Student: The target is thioredoxin from Bdellovibrionales.

Target sequence: MATIELNDGNFRKTLDENSIVLVDFWAPWCGPCRIFGPVFEAVSEKFPDVVFGKVNTEVEQKLAAYFQIRSIPTLIAIRDKMVVDMVSGALPADQLERAVVQLKNMDMDEFLKQVEAEGDKD

Starting binder: DDDKVIKAQFKMYRFLKNFRKFKNLKELEKKFKKILELIKDDEDLKKKFERLFKFVKKKFKKKRR

This is the structural model for those sequences.
Amino acid sequence: MATIELNDGNFRKTLDENSIVLVDFWAPWCGPCRIFGPVFEAVSEKFPDVVFGKVNTEVEQKLAAYFQIRSIPTLIAIRDKMVVDMVSGALPADQLERAVVQLKNMDMDEFLKQVEAEGDKD
Amino acid sequence: DDDKVIKAQFKMYRFLKNFRKFKNLKELEKKFKKILELIKDDEDLKKKFERLFKFVKKKFKKKRR
């Protein structure tokens, strides 16, 4: 389905009502966001059971601060009220589609496996 | 309000990525307790965070060998 606009008023409710949420942090002045925005919209139509939310960082400065957004676009993946991934930059459609499939198949055990792998690399 | 839960969700994500940088178990537990305070009224999320922390403690203790 189409993307939705997220703000301070509906962000928490969106997470409460939906187990799988992707959040695109963007701004109107951002060149790469103009490339990623259409990709995000197109992929959203393939996964109607996943919420594709957009946060305009020029308007929603508190949300951007809470997630410590340092560059845009930044994609945040949320499963069951848990932030499970954070990716900077414009993703091509096929990479975003694979990320969505992985997020849909993720559970607590798979998430803990990724945390273990990241910690071992440090 | 909603700000606390949003902060907790991101703080927990960063905690999971960086827990190996803590000096000792006491400081690790202190940080986790601060995160839990932000979501004390959300039992479902609290249970999820506590399960993740059990895993973190196990990995933290293993690091010290």

Every structure and binding outcome here is computed rather than measured.

Is predicted binding preserved with glycine in place of the binder's Leu52?

Tutor: Preserved and greatly improved. Leu52, in helix 3, rests against the target's Met82, Met108, Phe111 and Leu112, whereas glycine only grazes Met108 and Leu112. Meanwhile, the binder's Phe19 reaches target Val115, so losing bulk may let neighboring side chains settle in. This candidate becomes the running best.

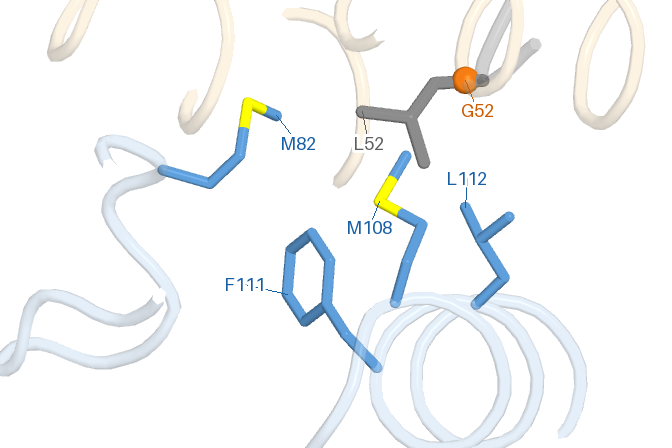
Glycine in place of Leu52, with the old side chain gray, the new residue orange, and target Met82, Met108, Phe111 and Leu112 blue. Each close-up shows one of several predicted models, with close polar atoms joined by dashes; some don't hold up in repeat predictions, and the text doesn't count them.

Student: What would you anticipate from tyrosine in place of the binder's Asp3?

Tutor: A steep decline in predicted binding. Asp3, in helix 1, hydrogen-bonds to target Tyr66. Tyrosine still touches that ring, but bonds to target Asp8 instead and leans on target Lys62. The added contact apparently cannot replace what the smaller, acidic side chain offers.

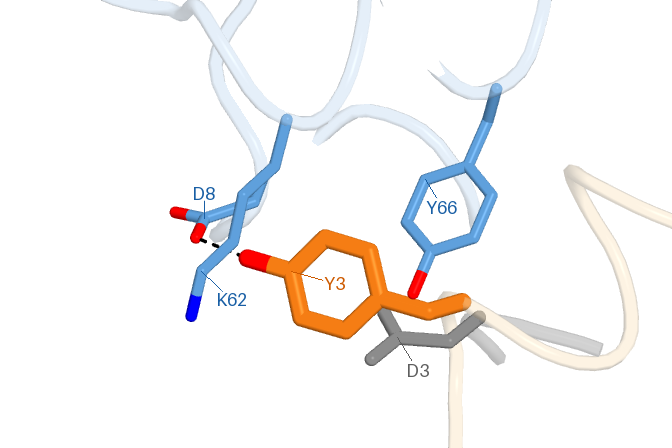
Tyrosine in place of Asp3, with target Asp8, Lys62 and Tyr66.

Student: Would arginine in place of the binder's Lys62 mature affinity?

Tutor: No, predicted affinity stays about flat. This helix 3 lysine has no lasting partner, while arginine forms a salt bridge with target Asp120. Water may compete enough to make that pairing worth little. The running best is unchanged.

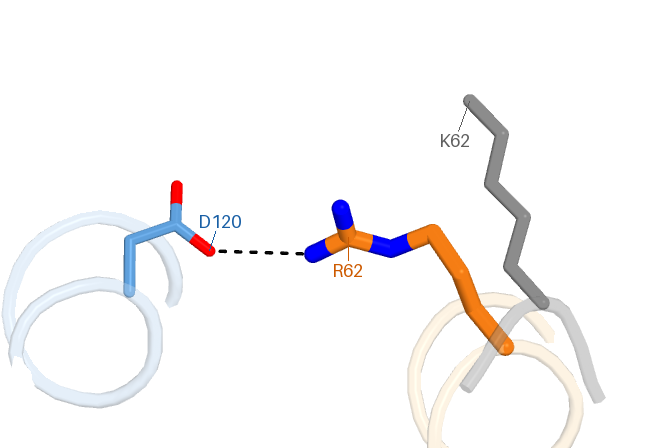
Arginine in place of the binder's Lys62, with target Asp120.

Student: Is binding preserved in a candidate with glutamate in place of Asp3, tryptophan in place of Phe49 and lysine in place of Phe55?

Tutor: Preserved and improved, the predictions say. Glu3 stays against target Tyr66 without the hydrogen bond. In helix 3, Trp49 only brushes target Lys81 and Met82, where phenylalanine sat against Met82. Lys55 trades contact with target Leu112 and Glu116 for a salt bridge to Asp109. That charge pairing may help, but no swap can take sole credit. All three carry forward.

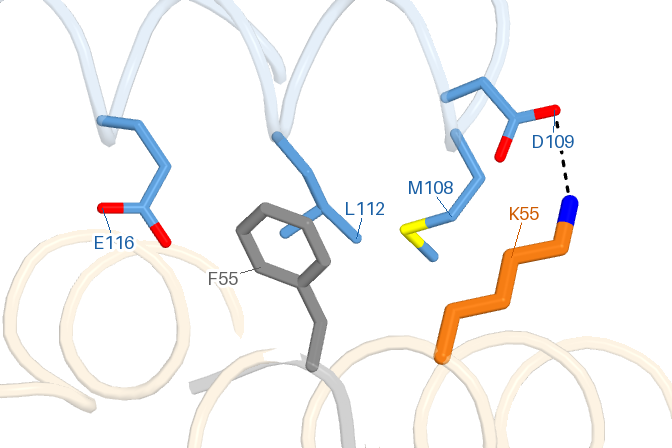
Lysine in place of Phe55, with target Met108, Asp109, Leu112 and Glu116.

Student: What do you expect from a binder with leucine in place of Gln9, lysine in place of Phe10, isoleucine in place of Leu16 and methionine in place of Phe19?

Tutor: A large predicted decline. In the running best, these helix 1 residues cover a broad stretch of the target: Gln9 bonds to the Lys81 backbone, Phe10 meets Phe67, Gln68 and Met86, Leu16 meets Met108 and Phe111, and Phe19 meets Val115. The candidate cannot be placed reliably, so its contacts are unknown. Putting a charge in Phe10's largely nonpolar site is a plausible cause, though not an isolated one.

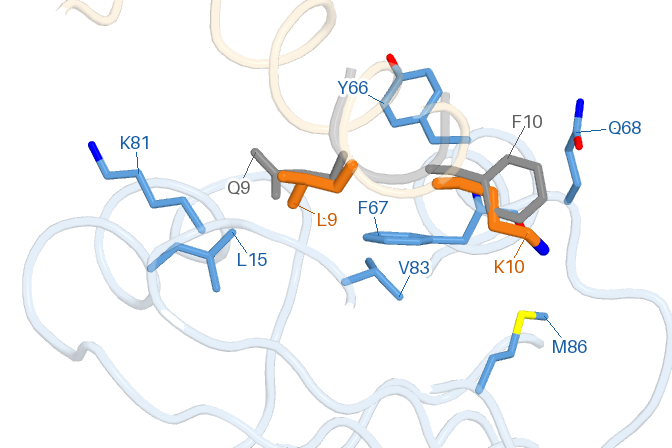
Lysine in place of Phe10 and leucine in place of Gln9, with target residues including Leu15, Phe67, Gln68, Lys81 and Met86.

Student: Would phenylalanine in place of the binder's Leu16 count as affinity-maturing?

Tutor: No, it erodes predicted affinity. The ring keeps leucine's contacts with target Met108 and Phe111 and adds Met82, so the contacts alone don't explain the loss. Perhaps a rigid aromatic group fits this nonpolar patch less comfortably. Leucine stays.

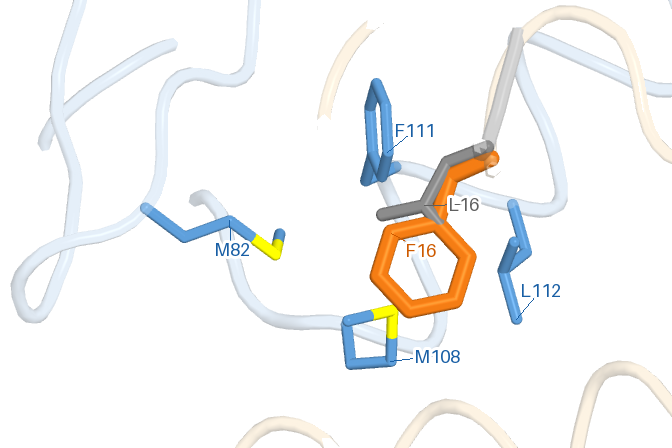
Phenylalanine in place of Leu16, with target Met82, Met108, Phe111 and Leu112.

Student: Does binding hold up with isoleucine in place of the binder's Asp1?

Tutor: No, it's predicted to be much reduced. Asp1, in the loop that begins the chain, only skims target Arg12, and the isoleucine candidate has no dependable docked arrangement. Such a faint contact doesn't account for so large a loss.

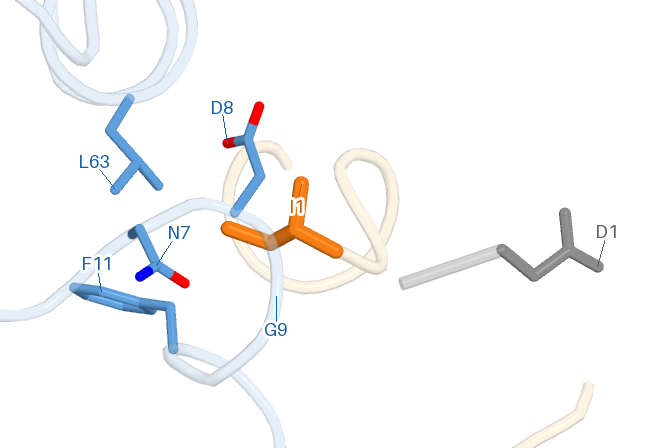
Isoleucine in place of Asp1, laid onto the earlier design's pose, with target Asn7, Asp8, Gly9, Phe11 and Leu63.

Student: What outcome would you anticipate for tyrosine in place of the binder's Gln9?

Tutor: An improvement in modelled binding. Glutamine touches target Leu15 and Phe67 and hydrogen-bonds to the Lys81 backbone. Tyrosine gives up that bond but keeps the nonpolar contacts and adds target Phe11. Its broad ring probably fills this hydrophobic site better. This is the new running best.

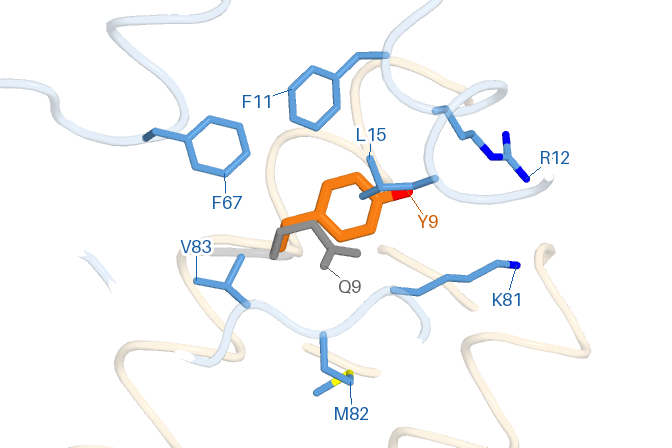
Tyrosine in place of Gln9, with target residues including Phe11, Leu15, Phe67 and Lys81.

Student: Would the binder's affinity mature with glutamate in place of Asp44, asparagine in place of Val56 and tyrosine in place of Arg64?

Tutor: No, computed affinity erodes sharply. All three lie in helix 3. Glu44 loses aspartate's salt bridge to target Lys81, and Tyr64 loses arginine's bridges to target Glu116 and Asp120. Where Val56 sat against target Leu112, polar asparagine makes only glancing contacts. Any of these losses could matter, and none of the swaps is kept.

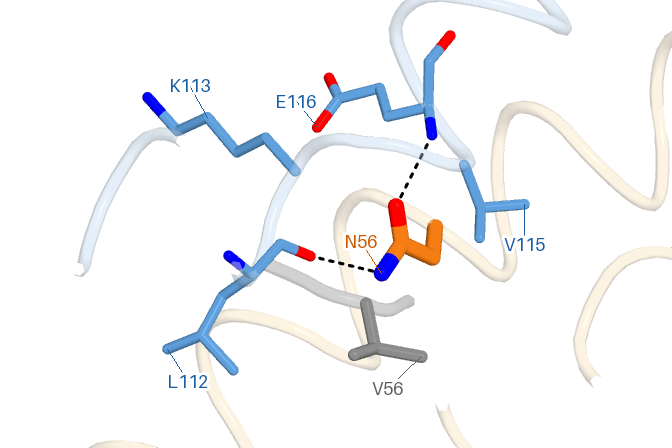
Asparagine in place of Val56, with target Leu112, Lys113, Val115 and Glu116.

Student: Is binding preserved when the binder has isoleucine in place of Leu16, threonine in place of Gly52, methionine in place of Lys59 and arginine in place of Lys62?

Tutor: Yes, and it's predicted to improve. On the target, Ile16 keeps Phe111 and exchanges Met108 for Met82 and Val115. Thr52 reaches Met82 and Leu112, where glycine hardly met Met108. Met59 keeps lysine's contact with Leu112 and adds Glu116, with which the previously idle position 62 now forms a salt bridge.

Threonine may fill space without the crowding I suspect for leucine, but the contributions can't be separated, and Arg62 alone changed little earlier. All four swaps join the running best.

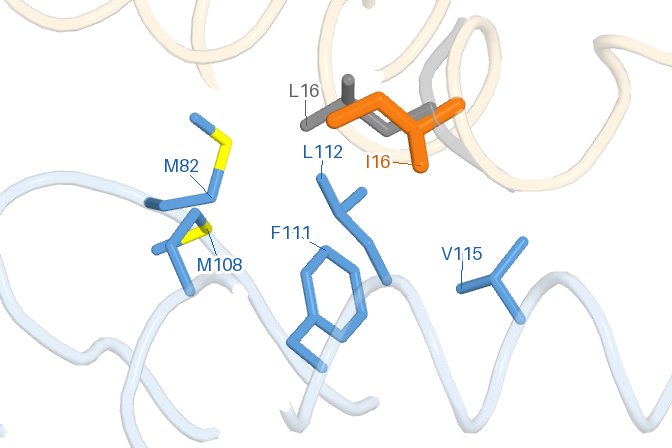
Isoleucine in place of Leu16, with target Met82, Met108, Phe111, Leu112 and Val115.

Student: What would you expect of a candidate with asparagine in place of Asp1, glutamine in place of Glu3 and leucine in place of Met12?

Tutor: A decline in predicted binding. Asn1 loses the faint touch on target Arg12, Gln3 adds a hydrogen bond to its contact with target Tyr66, and Leu12, in helix 1, meets target Met82 as methionine did. These contacts offer no clear explanation. Removing negative charge from the start of the binder is one possibility.

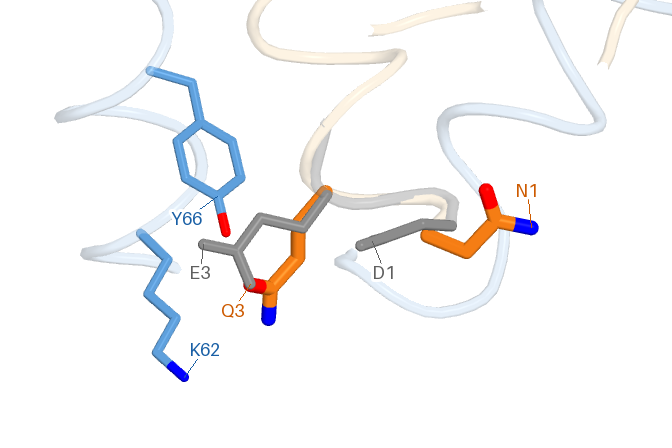
Glutamine in place of Glu3 and asparagine in place of Asp1, with target Lys62 and Tyr66.

Student: Is aspartate in place of the binder's Leu45 an affinity-maturing swap?

Tutor: No, it severely erodes predicted affinity. Leu45, in helix 3, lies along target Lys81. Aspartate keeps that contact and even adds a salt bridge, but the binder's Tyr9 loses target Phe67 and Val83, and Ile16 loses target Met82. Lysine has a long hydrocarbon stem, and leucine may suit it while supporting the packing nearby.

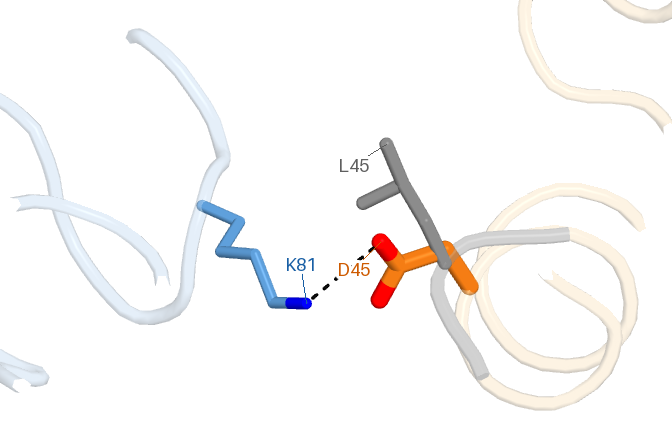
Aspartate in place of Leu45, with target Lys81.

Student: Is binding preserved with aspartate back in place of the binder's Glu3?

Tutor: Yes, essentially preserved in the prediction. Aspartate regains the hydrogen bond to target Tyr66 and pairs with target Lys62, but it also sits near the like charge of target Asp8. Those effects may cancel. Either acid seems acceptable, and the running best keeps Glu3.

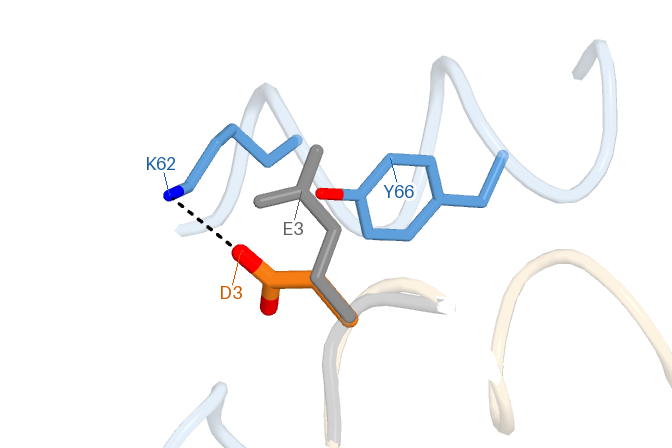
Aspartate in place of Glu3, with target Lys62 and Tyr66.

Student: What do you anticipate for a binder with tyrosine in place of Asp2, phenylalanine in place of Tyr13 and phenylalanine in place of Asp42?

Tutor: A large drop in modelled binding. Asp2 in helix 1 and Asp42 in a loop both form salt bridges with target Arg12, whereas their aromatic replacements merely touch it. Phe13 retains tyrosine's contacts with the target strand from Val83 to Met86 and with Phe111. The lost charge pairs are the likelier cause, although the missing hydroxyl can't be ruled out.

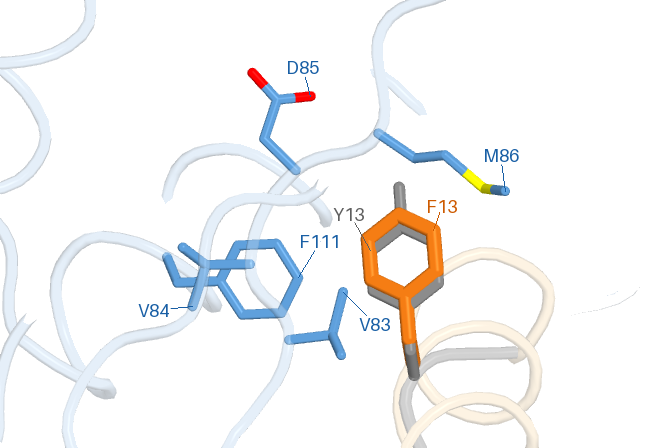
Phenylalanine in place of Tyr13, with target Val83, Val84, Asp85, Met86 and Phe111.

Student: Would isoleucine in place of the binder's Tyr9 mature affinity?

Tutor: No, predicted affinity falls a long way. In the running best, tyrosine nestles against target Leu15, Phe67, Lys81 and Val83. Isoleucine loses Phe67 and scarcely reaches the others, and the binder's Trp49 loses its hydrogen bond to the target's Lys81 backbone. Being hydrophobic seems insufficient here without the ring's reach.

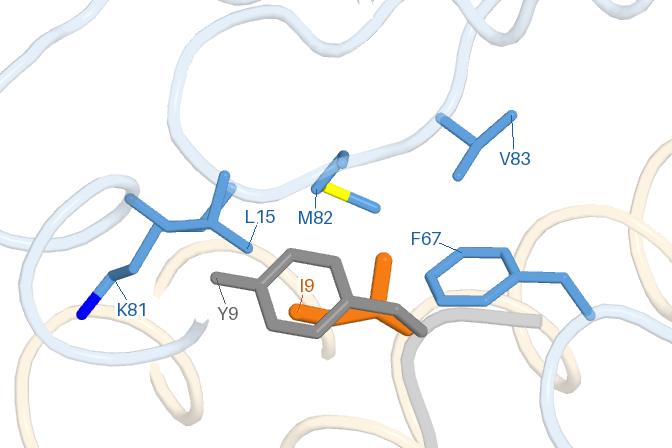
Isoleucine in place of Tyr9, with target Leu15, Phe67, Lys81, Met82 and Val83.

Student: Is binding preserved with proline in place of the binder's Leu45?

Tutor: No, it's expected to be greatly reduced. Proline still touches target Lys81, but the binder's Lys48 loses that residue and Tyr9 loses target Val83. Proline restricts the backbone and lacks an amide hydrogen, so it may distort helix 3 as well as remove leucine's bulk.

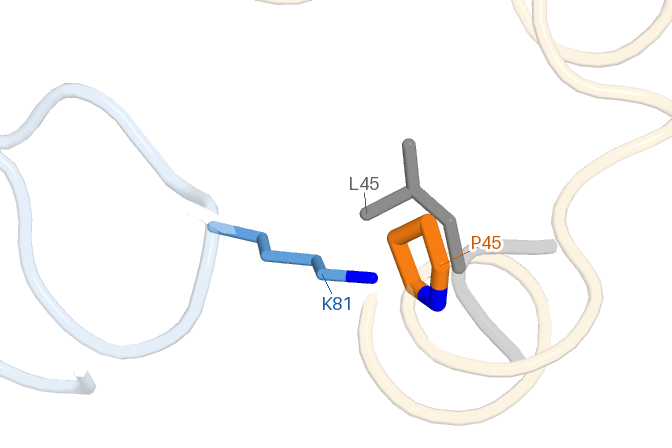
Proline in place of Leu45, with target Lys81.

Student: Which candidate is best overall?

Tutor: The one carrying Glu3, Tyr9, Ile16, Trp49, Thr52, Lys55, Met59 and Arg62. It is predicted to bind far better than the starting binder, and its interface is modelled with confidence.

Final binder: DDEKVIKAYFKMYRFIKNFRKFKNLKELEKKFKKILELIKDDEDLKKKWERTFKKVKKMFKRKRR

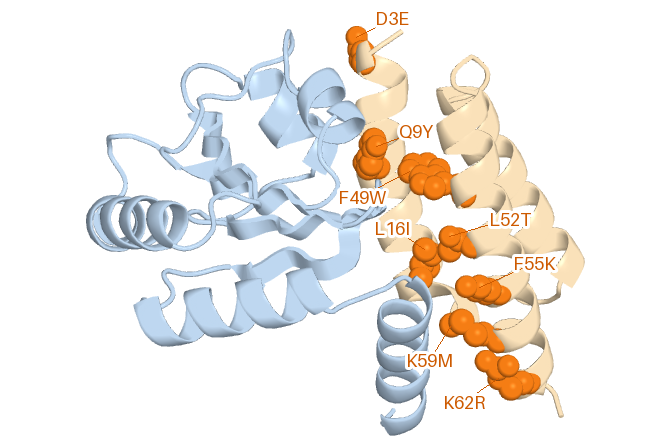
The final complex, with the target pale blue, the binder pale orange and the side chains that differ from the start as orange spheres.

Student: So what does this target want from a binder?

Tutor: The predictions favor a nonpolar and aromatic face on helix 1. The binder's Ile6, Tyr9 and Phe10 gather around target Phe67, and Tyr13 covers the strand from Val83 to Met86. The clearest preference is at position 9, where tyrosine beats both glutamine and isoleucine. Position 16, facing target Phe111, does better with an aliphatic side chain than with phenylalanine.

On helix 3, they favor leucine at 45 against target Lys81 and something smaller than leucine at 52. The binder's Trp49 and Met59 cover target Met82 and Leu112, while Lys55 and Arg62 pair with target Asp109 and Glu116, though these four bring gains only within combined swaps.

They also favor keeping acids at binder positions 2 and 42, beside target Arg12, and at positions 1 and 3, with much of that evidence again coming from combinations. They argue against isoleucine at 1, tyrosine at 3, and aspartate or proline at 45. Above all, an added contact or salt bridge doesn't guarantee better predicted binding, especially when the packing around it loosens.